# Nanobody recognition of a large polyvalent protein associated domain

The target was a bacterial large polyvalent protein associated domain-containing protein.

Target sequence: MKDERGLYYHPFPQNTHVRMYVRETGEGTCFRLWNSDDPNLWEEHGWVSYDAIRQASAMYKGEGFNPNEAYDIEVARELLRKTS

Starting nanobody, numbered sequentially along the chain: DVQLQASGGGSVQAGGSLRLSCVASQNIFSFLIIGWYRQVPGSQRERVALIRVAVTRYAGSVEGRFTISRDNAKNSIYLQMNNLKPEDSAVYYCRAIRDNTYWGQGTQVTVSS

Here is the predicted structure of the unmutated complex.
Amino acid sequence: MKDERGLYYHPFPQNTHVRMYVRETGEGTCFRLWNSDDPNLWEEHGWVSYDAIRQASAMYKGEGFNPNEAYDIEVARELLRKTS
Amino acid sequence: DVQLQASGGGSVQAGGSLRLSCVASQNIFSFLIIGWYRQVPGSQRERVALIRVAVTRYAGSVEGRFTISRDNAKNSIYLQMNNLKPEDSAVYYCRAIRDNTYWGQGTQVTVSS
Repeated sequence: MKDERGLYYHPFPQNTHVRMYVRETGEGTCFRLWNSDDPNLWEEHGWVSYDAIRQASAMYKGEGFNPNEAYDIEVARELLRKTS
Repeated sequence: DVQLQASGGGSVQAGGSLRLSCVASQNIFSFLIIGWYRQVPGSQRERVALIRVAVTRYAGSVEGRFTISRDNAKNSIYLQMNNLKPEDSAVYYCRAIRDNTYWGQGTQVTVSS
């Protein structure tokens, strides 16, 4: 999906007010969280690279931290492939 | 349901310390962002400290004085506040983000000159 902020998917299908925006940069695939009900979230989250998310996932392995459930690299790559 | 309960506020003189606690009703690692905000009457809530995907961020006005941390076994996050100043006086709120934005009840911090 696409709007004026860019390409996005819904990381939580039960709440479509939450959007995960994706872009390709020199740092690789990046993610940015947005919620229409929380206007400050866009600036608080900012763009986060997939490498940073992998690093965090490895740091907290086994503690129930599963960032890939929301930061879906396969969906992001598919969105970026379809538009390039 | 997600519930957040903040505590540990109180009155101190400038230069003093306080430690705030926020207990979540769910595993704190289930959240993408969790942290602390504060509000002075008549103003909007402002970010104080947050953890986003294991990376901490602070407001410039508290950097070096405040430390955010978490304890997964207790489903809690903490805000250690050192060298407090009168401008730190506010109601402090904890906040968590996942499929929705969740707010705790506030705890008052009052710093006198």

All structures and binding effects described here were predicted by computation, and none was measured.

## CDR1 and the surface around target Phe12

The first mutant changed the binder's leucine 32 to asparagine, and it underperformed the starting design by a wide margin in silico. Leu32, in CDR1, had rested against target Phe12 and Ala70, whereas the mutant could not be placed reliably on the target. Asparagine is close to leucine in size but polar, so this site probably needed a nonpolar side chain.

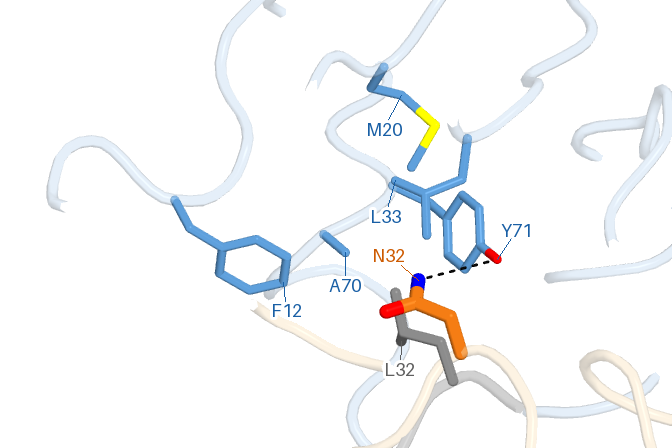
Leucine 32 to asparagine beside target Phe12, Ala70 and Tyr71, with the old side chain gray, the new one orange and target residues blue. Here and below, any dashes link polar atoms that lie close in one sampled model; only those that persist from model to model count as bonds in the text.

Asparagine 27 to serine, combined with leucine 32 to lysine, was strongly disfavored by the calculation. Binder Asn27 had only grazed target Glu63, and no dependable binding geometry emerged for the mutant. Putting a charge against target Phe12 and Ala70 was the likelier problem, although the two mutations were not separated.

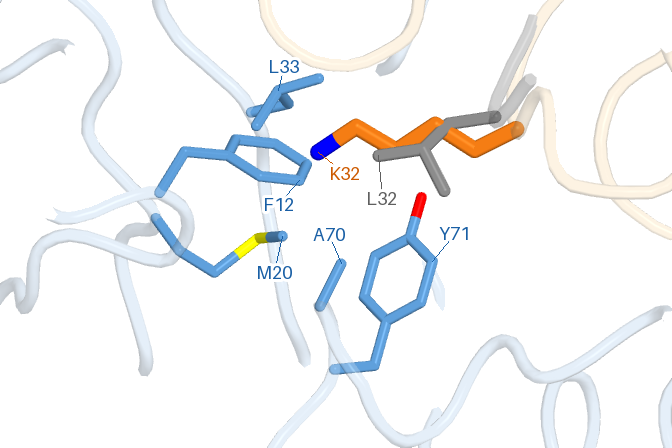
Leucine 32 to lysine, overlaid on the earlier design's pose, near target Phe12, Leu33 and Ala70.

Changing asparagine 27 to tyrosine gave a mutant that underperformed the starting design in silico. The larger ring still only brushed target Glu63. Binder Leu50 gained contact with target Glu44, but binder Phe29 lost its contact with Glu63, suggesting that the added bulk disturbed CDR1 without finding a partner.

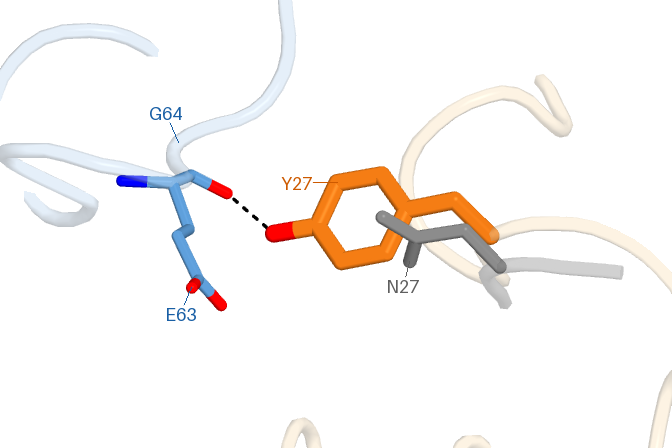
Asparagine 27 to tyrosine near target Glu63 and Gly64.

The calculation heavily disfavored leucine 32 to phenylalanine together with isoleucine 97 to proline. Binder Ile97, in CDR3, had lain against target Leu41, and the mutant's placement was uncertain. Phenylalanine may have crowded the site at target Phe12, or proline may have distorted the loop by restricting its backbone.

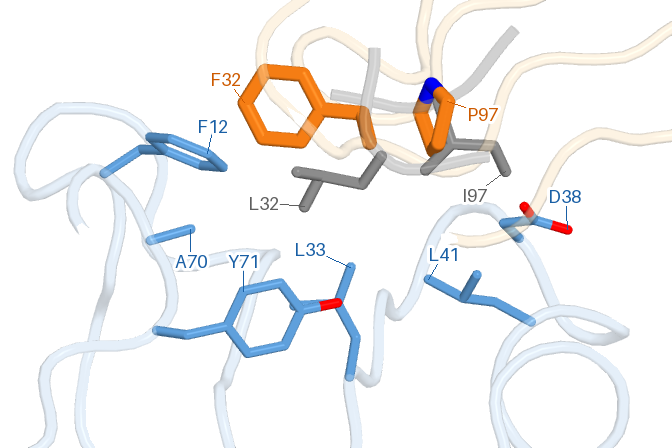
Leucine 32 to phenylalanine and isoleucine 97 to proline, with target Phe12, Leu41 and Ala70.

With arginine 98 changed to glutamate, the nanobody underperformed badly in silico. Arg98, in CDR3, had leaned on target Phe12, and no credible complex was predicted without it. Arginine offers an aromatic ring a long side chain with a flat, positive tip, and the shorter, negative glutamate was presumably a poor substitute.

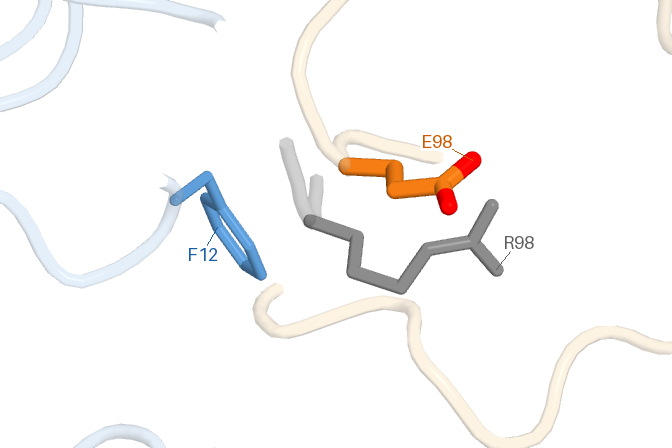
Arginine 98 to glutamate beside target Phe12.

## Target His45 and its acidic neighbors

Arginine 52 to serine performed about the same in silico as the starting design, which remained the best design so far. In CDR2, Arg52 had hydrogen-bonded to the backbone of target His45 and touched His45 and Val48, while serine made no lasting contact. Binder Val53 gained target Pro67, and binder Ala54 lost target Tyr60. Despite its contacts, the arginine apparently gave little net benefit.

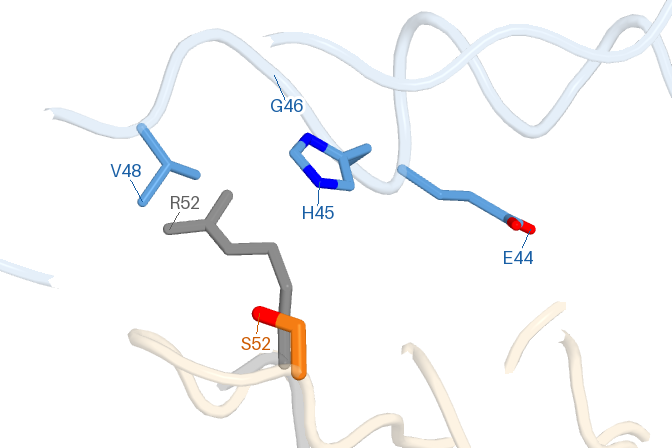
Arginine 52 to serine near target His45 and Val48.

Arginine 95 to lysine was favored by the calculation, and this mutant became the best design so far. Both side chains at this CDR3 position formed salt bridges with target Asp38 and Glu44, and binder Leu32 now also reached target Tyr71. The compact charged tip of lysine may have fitted better between the two carboxylates, though the unchanged salt bridges did not themselves explain the gain.

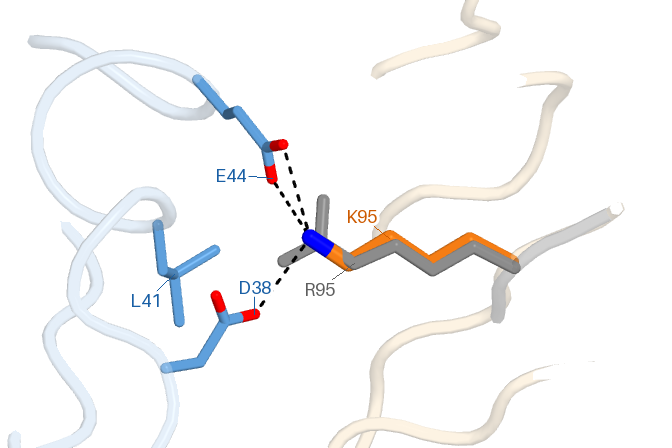
Arginine 95 to lysine with target Asp38, Leu41 and Glu44.

Isoleucine 33 to methionine and threonine 101 to serine together outperformed the Lys95 design in silico, and both were carried forward. In CDR1, Ile33 had touched target Glu44 and His45, and the longer, flexible methionine added Leu41. In CDR3, Ser101 kept threonine's hydrogen bond and close contact with target Asp38. The extra nonpolar contact was a plausible source of the gain, but this mutant alone could not establish that.

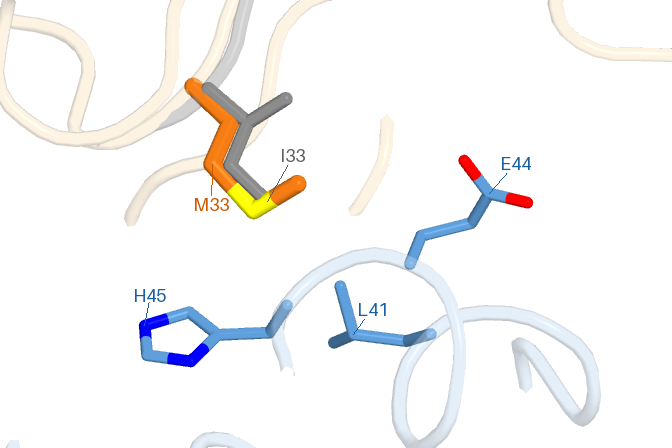
Isoleucine 33 to methionine against target Leu41, Glu44 and His45.

## The target's aromatic residues and CDR3

Phenylalanine 29 to valine was sharply disfavored by the calculation relative to the best design so far. This CDR1 ring had spanned target Tyr60, Glu63 and Phe65; valine kept the last two and touched Gly64, but missed Tyr60. New interactions of binder Ala54 with target Ala56 and binder Asn100 with target Asn35 did not compensate. The two target rings seemed to need a large aromatic partner.

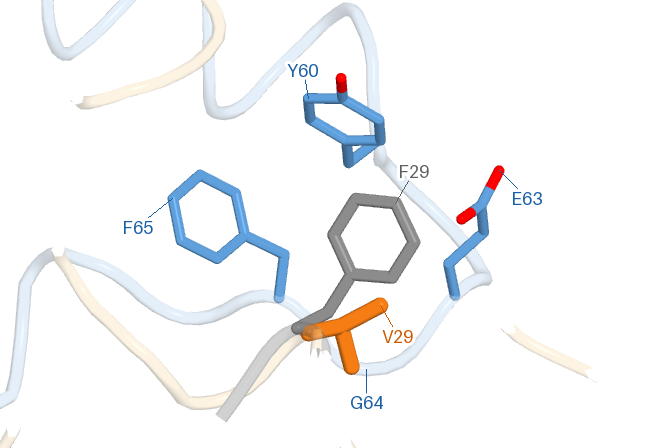
Phenylalanine 29 to valine among target Tyr60, Glu63, Gly64 and Phe65.

A mutant carrying aspartate 99 to arginine greatly underperformed in silico. Binder Asp99 had sat against target Phe12 and hydrogen-bonded through its backbone to target Asn15, and the mutant had no trustworthy pose. Arginine could in principle make the same backbone bond, so its bulk or its positive charge next to binder Arg98 may have been responsible.

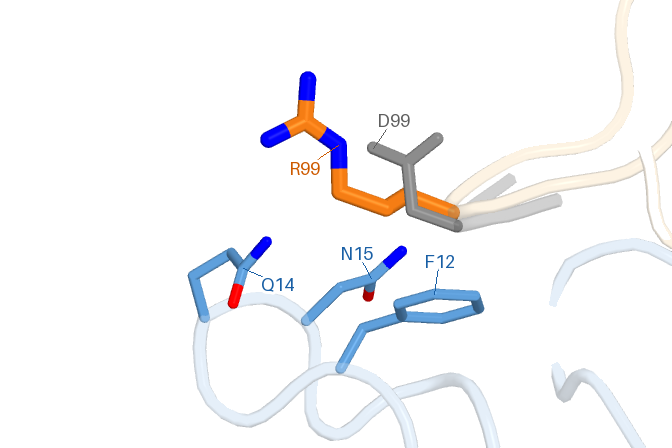
Aspartate 99 to arginine near target Phe12, Gln14 and Asn15.

Leucine 32 to tyrosine, paired with leucine 50 to tyrosine, was also strongly disfavored by the calculation. Binder Leu32 had nestled among target Phe12, Ala70 and Tyr71, while Leu50 in CDR2 had only skimmed target Glu44. The mutant could not be positioned with confidence, and either new ring might have been too large.

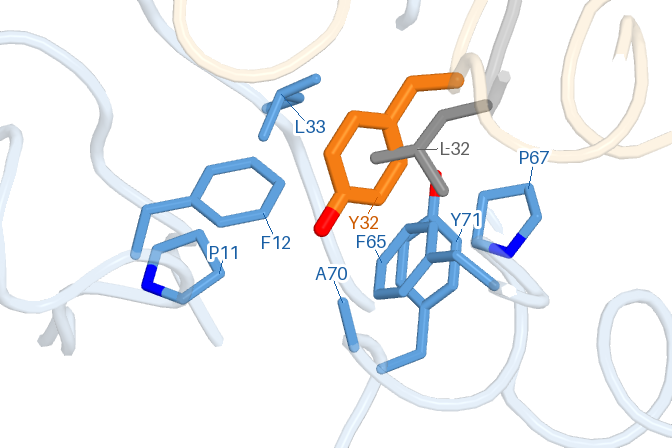
Leucine 32 to tyrosine among target Phe12, Phe65, Ala70 and Tyr71.

Mutating arginine 57 to serine and serine 101 to tyrosine made the nanobody underperform markedly in silico. Position 57, in CDR2, lost its light contact with target Glu44 and His45. Tyr101 still touched target Asp38, but it also lay against target Asp37 and hydrogen-bonded to that residue's backbone instead. Binder Leu32 lost target Tyr71, and binder Ala54 lost target Tyr60. Either the bulky ring or the removal of a positive charge near Glu44 could have weakened predicted binding.

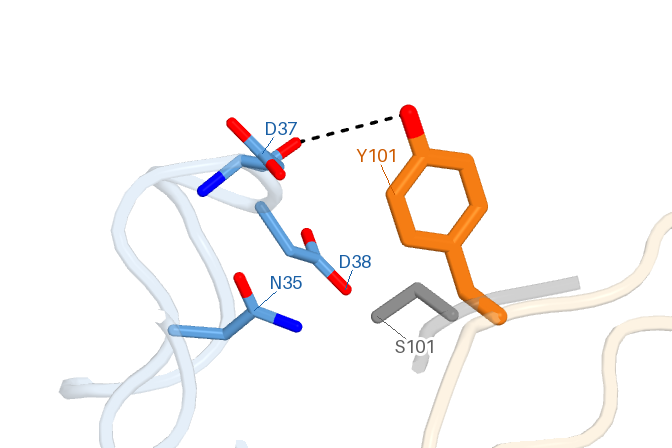
Serine 101 to tyrosine beside target Asn35, Asp37 and Asp38.

The calculation disfavored asparagine 100 to glycine combined with serine 101 back to threonine. Binder position 100 remained marginal, grazing target Val18 as well as Asn15 and Asn35, and Thr101 kept the hydrogen bond to target Asp38. These contacts offered little explanation, although glycine might have made CDR3 too flexible.

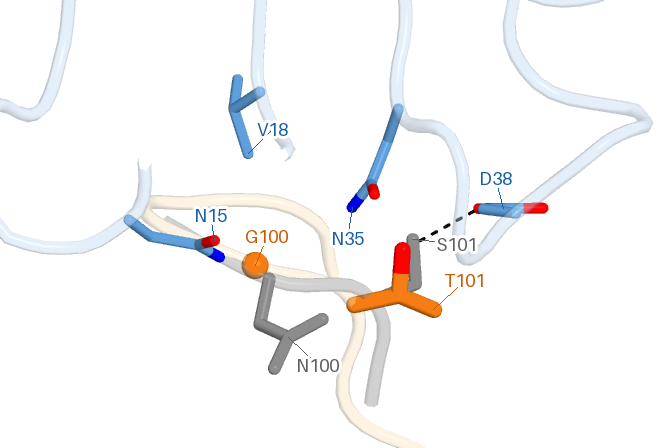
Asparagine 100 to glycine and serine 101 to threonine, with target Asn15, Val18, Asn35 and Asp38.

## CDR2 against target His45 and Ile53

Arginine 52 to valine outperformed the best design so far in silico and replaced it. Valine gave up the hydrogen bond to target His45 and the contact with Val48, but stayed against His45. Binder Leu50 gained target Glu44, binder Ala54 moved from target Tyr60 to Ala56, and framework Asn72 lost a hydrogen bond to target Glu63. Since serine had been neutral in an earlier background, the advantage plausibly came from a compact nonpolar group that could still reach the histidine.

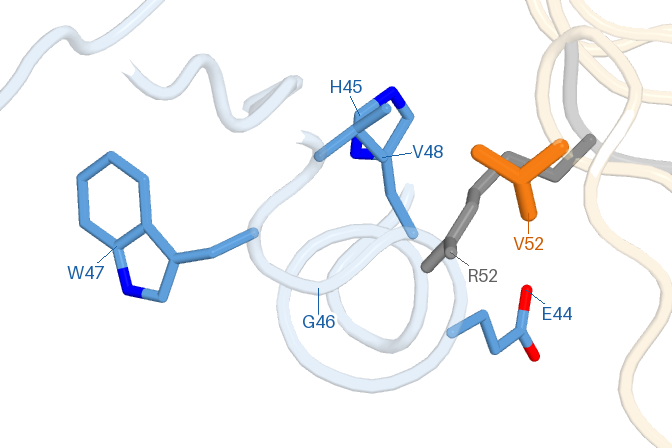
Arginine 52 to valine near target Glu44, His45 and Val48.

Valine 53 to tyrosine with valine 55 to glycine was disfavored by the calculation. Binder Tyr53 kept target Ile53 and Tyr71 and added Ala56 and Pro67, but lost Phe65, while Gly55 gave up a faint contact with target Ala52. Binder Ala54 shifted from target Ala56 to Ala52. In CDR1, Ser30 picked up target Phe65 as Phe29 lost both Phe65 and Glu63, so the new contacts may have come at the expense of a more valuable anchor.

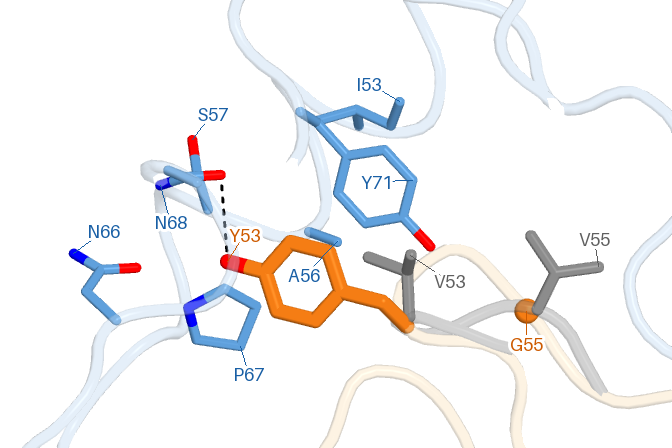
Valine 53 to tyrosine and valine 55 to glycine, with target Ile53, Ala56, Pro67 and Tyr71.

## The surface around target Asp38 and Leu41

Lysine 95 to tyrosine underperformed severely in silico. Both salt bridges, to target Asp38 and Glu44, disappeared, and the binder shifted as tyrosine hydrogen-bonded to target Asn35 and Asp37. New interactions formed, including a hydrogen bond from framework Tyr37 to target Asp38, but binder Leu32 lost target Tyr71 and binder Met33 lost Glu44. The positive charge had probably helped hold the whole interface in register.

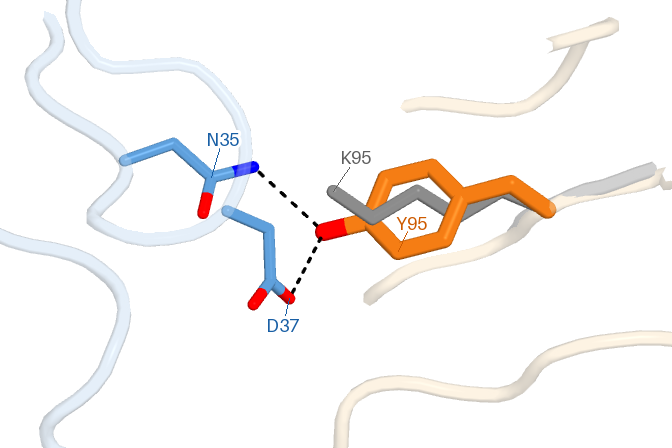
Lysine 95 to tyrosine near target Asn35 and Asp37, with the old binder overlaid on the new pose.

Returning methionine 33 to isoleucine was disfavored by the calculation. Isoleucine touched only target His45, where methionine had also covered Leu41 and Glu44. Binder Phe29 lost target Glu63 and binder Val53 lost target Phe65, although binder Asn100 gained a hydrogen bond to target Asn15. This single mutation showed that methionine contributed in its own right, most likely through its reach.

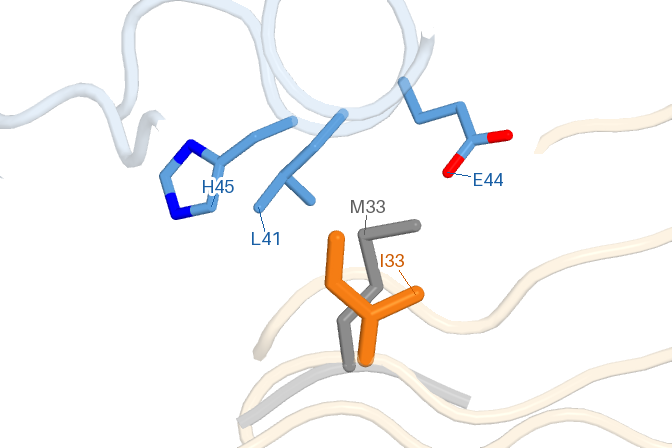
Methionine 33 to isoleucine with target Leu41, Glu44 and His45.

Isoleucine 97 to valine together with asparagine 100 to serine outperformed the best design so far in silico, and both mutations were kept. Binder Val97 retained the contact with target Leu41, while Ser100 brushed only target Asn35 and no longer Asn15. Smaller side chains may have let CDR3 settle more easily, but the contacts did not reveal why the pair helped or which mutation mattered.

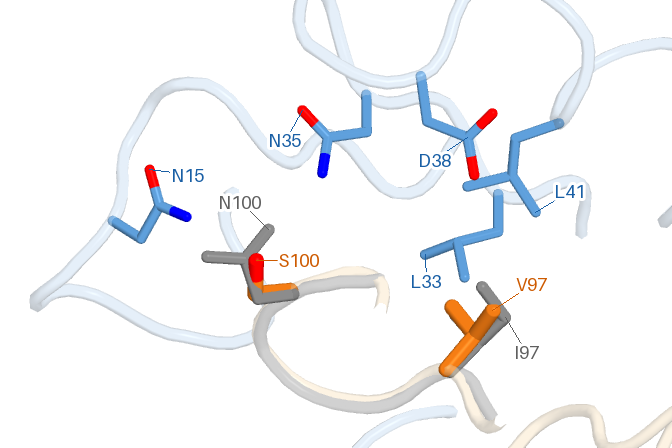
Isoleucine 97 to valine and asparagine 100 to serine, with target Asn15, Asn35, Asp38 and Leu41.

## The interface as a whole

That last mutant was the best overall. With Met33, Val52, Lys95, Val97, Ser100 and Ser101, it far outperformed the starting nanobody in silico, and its interface was predicted with confidence.

Final sequence: DVQLQASGGGSVQAGGSLRLSCVASQNIFSFLMIGWYRQVPGSQRERVALIVVAVTRYAGSVEGRFTISRDNAKNSIYLQMNNLKPEDSAVYYCKAVRDSSYWGQGTQVTVSS

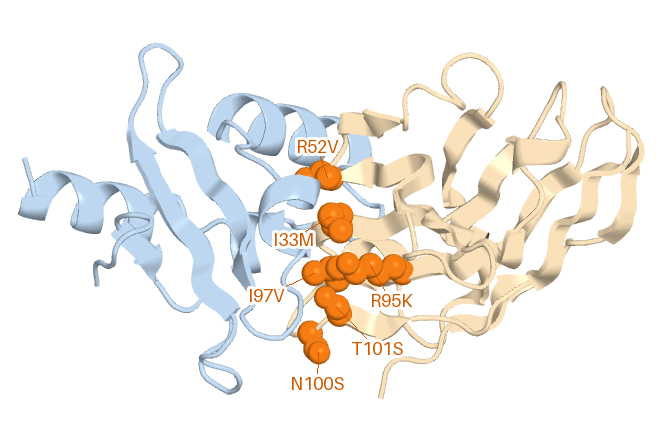
The final complex, with the target pale blue, the binder pale orange and side chains that differ from the start shown as orange spheres.

The predictions favored a positive charge at binder position 95, preferably lysine, bridging target Asp38 and Glu44. Around it, binder Tyr37 hydrogen-bonded to Glu44, binder Arg57 to the backbone of Glu44 and His45, and the small hydroxyl side chain at binder position 101 to Asp38. Target Leu41 and His45 were best served by nonpolar partners: a long methionine at binder position 33 and compact valines at 52 and 97.

On the target's aromatic surface, the predictions favored keeping binder Phe29 against Tyr60 and Phe65, binder Leu32 against Phe12, Ala70 and Tyr71, and binder Val53 against Ile53, Phe65 and Tyr71. They also favored retaining binder Arg98 and Asp99 beside target Phe12.

The calculation argued against a polar residue at binder position 32, a small one at 29, a neutral ring at 95 and charge reversal at 98 or 99. Every mutant that introduced an aromatic ring was disfavored, though most carried a second mutation. The predicted gains came from modest changes in side-chain length and shape that left the salt bridges and nonpolar anchors in place.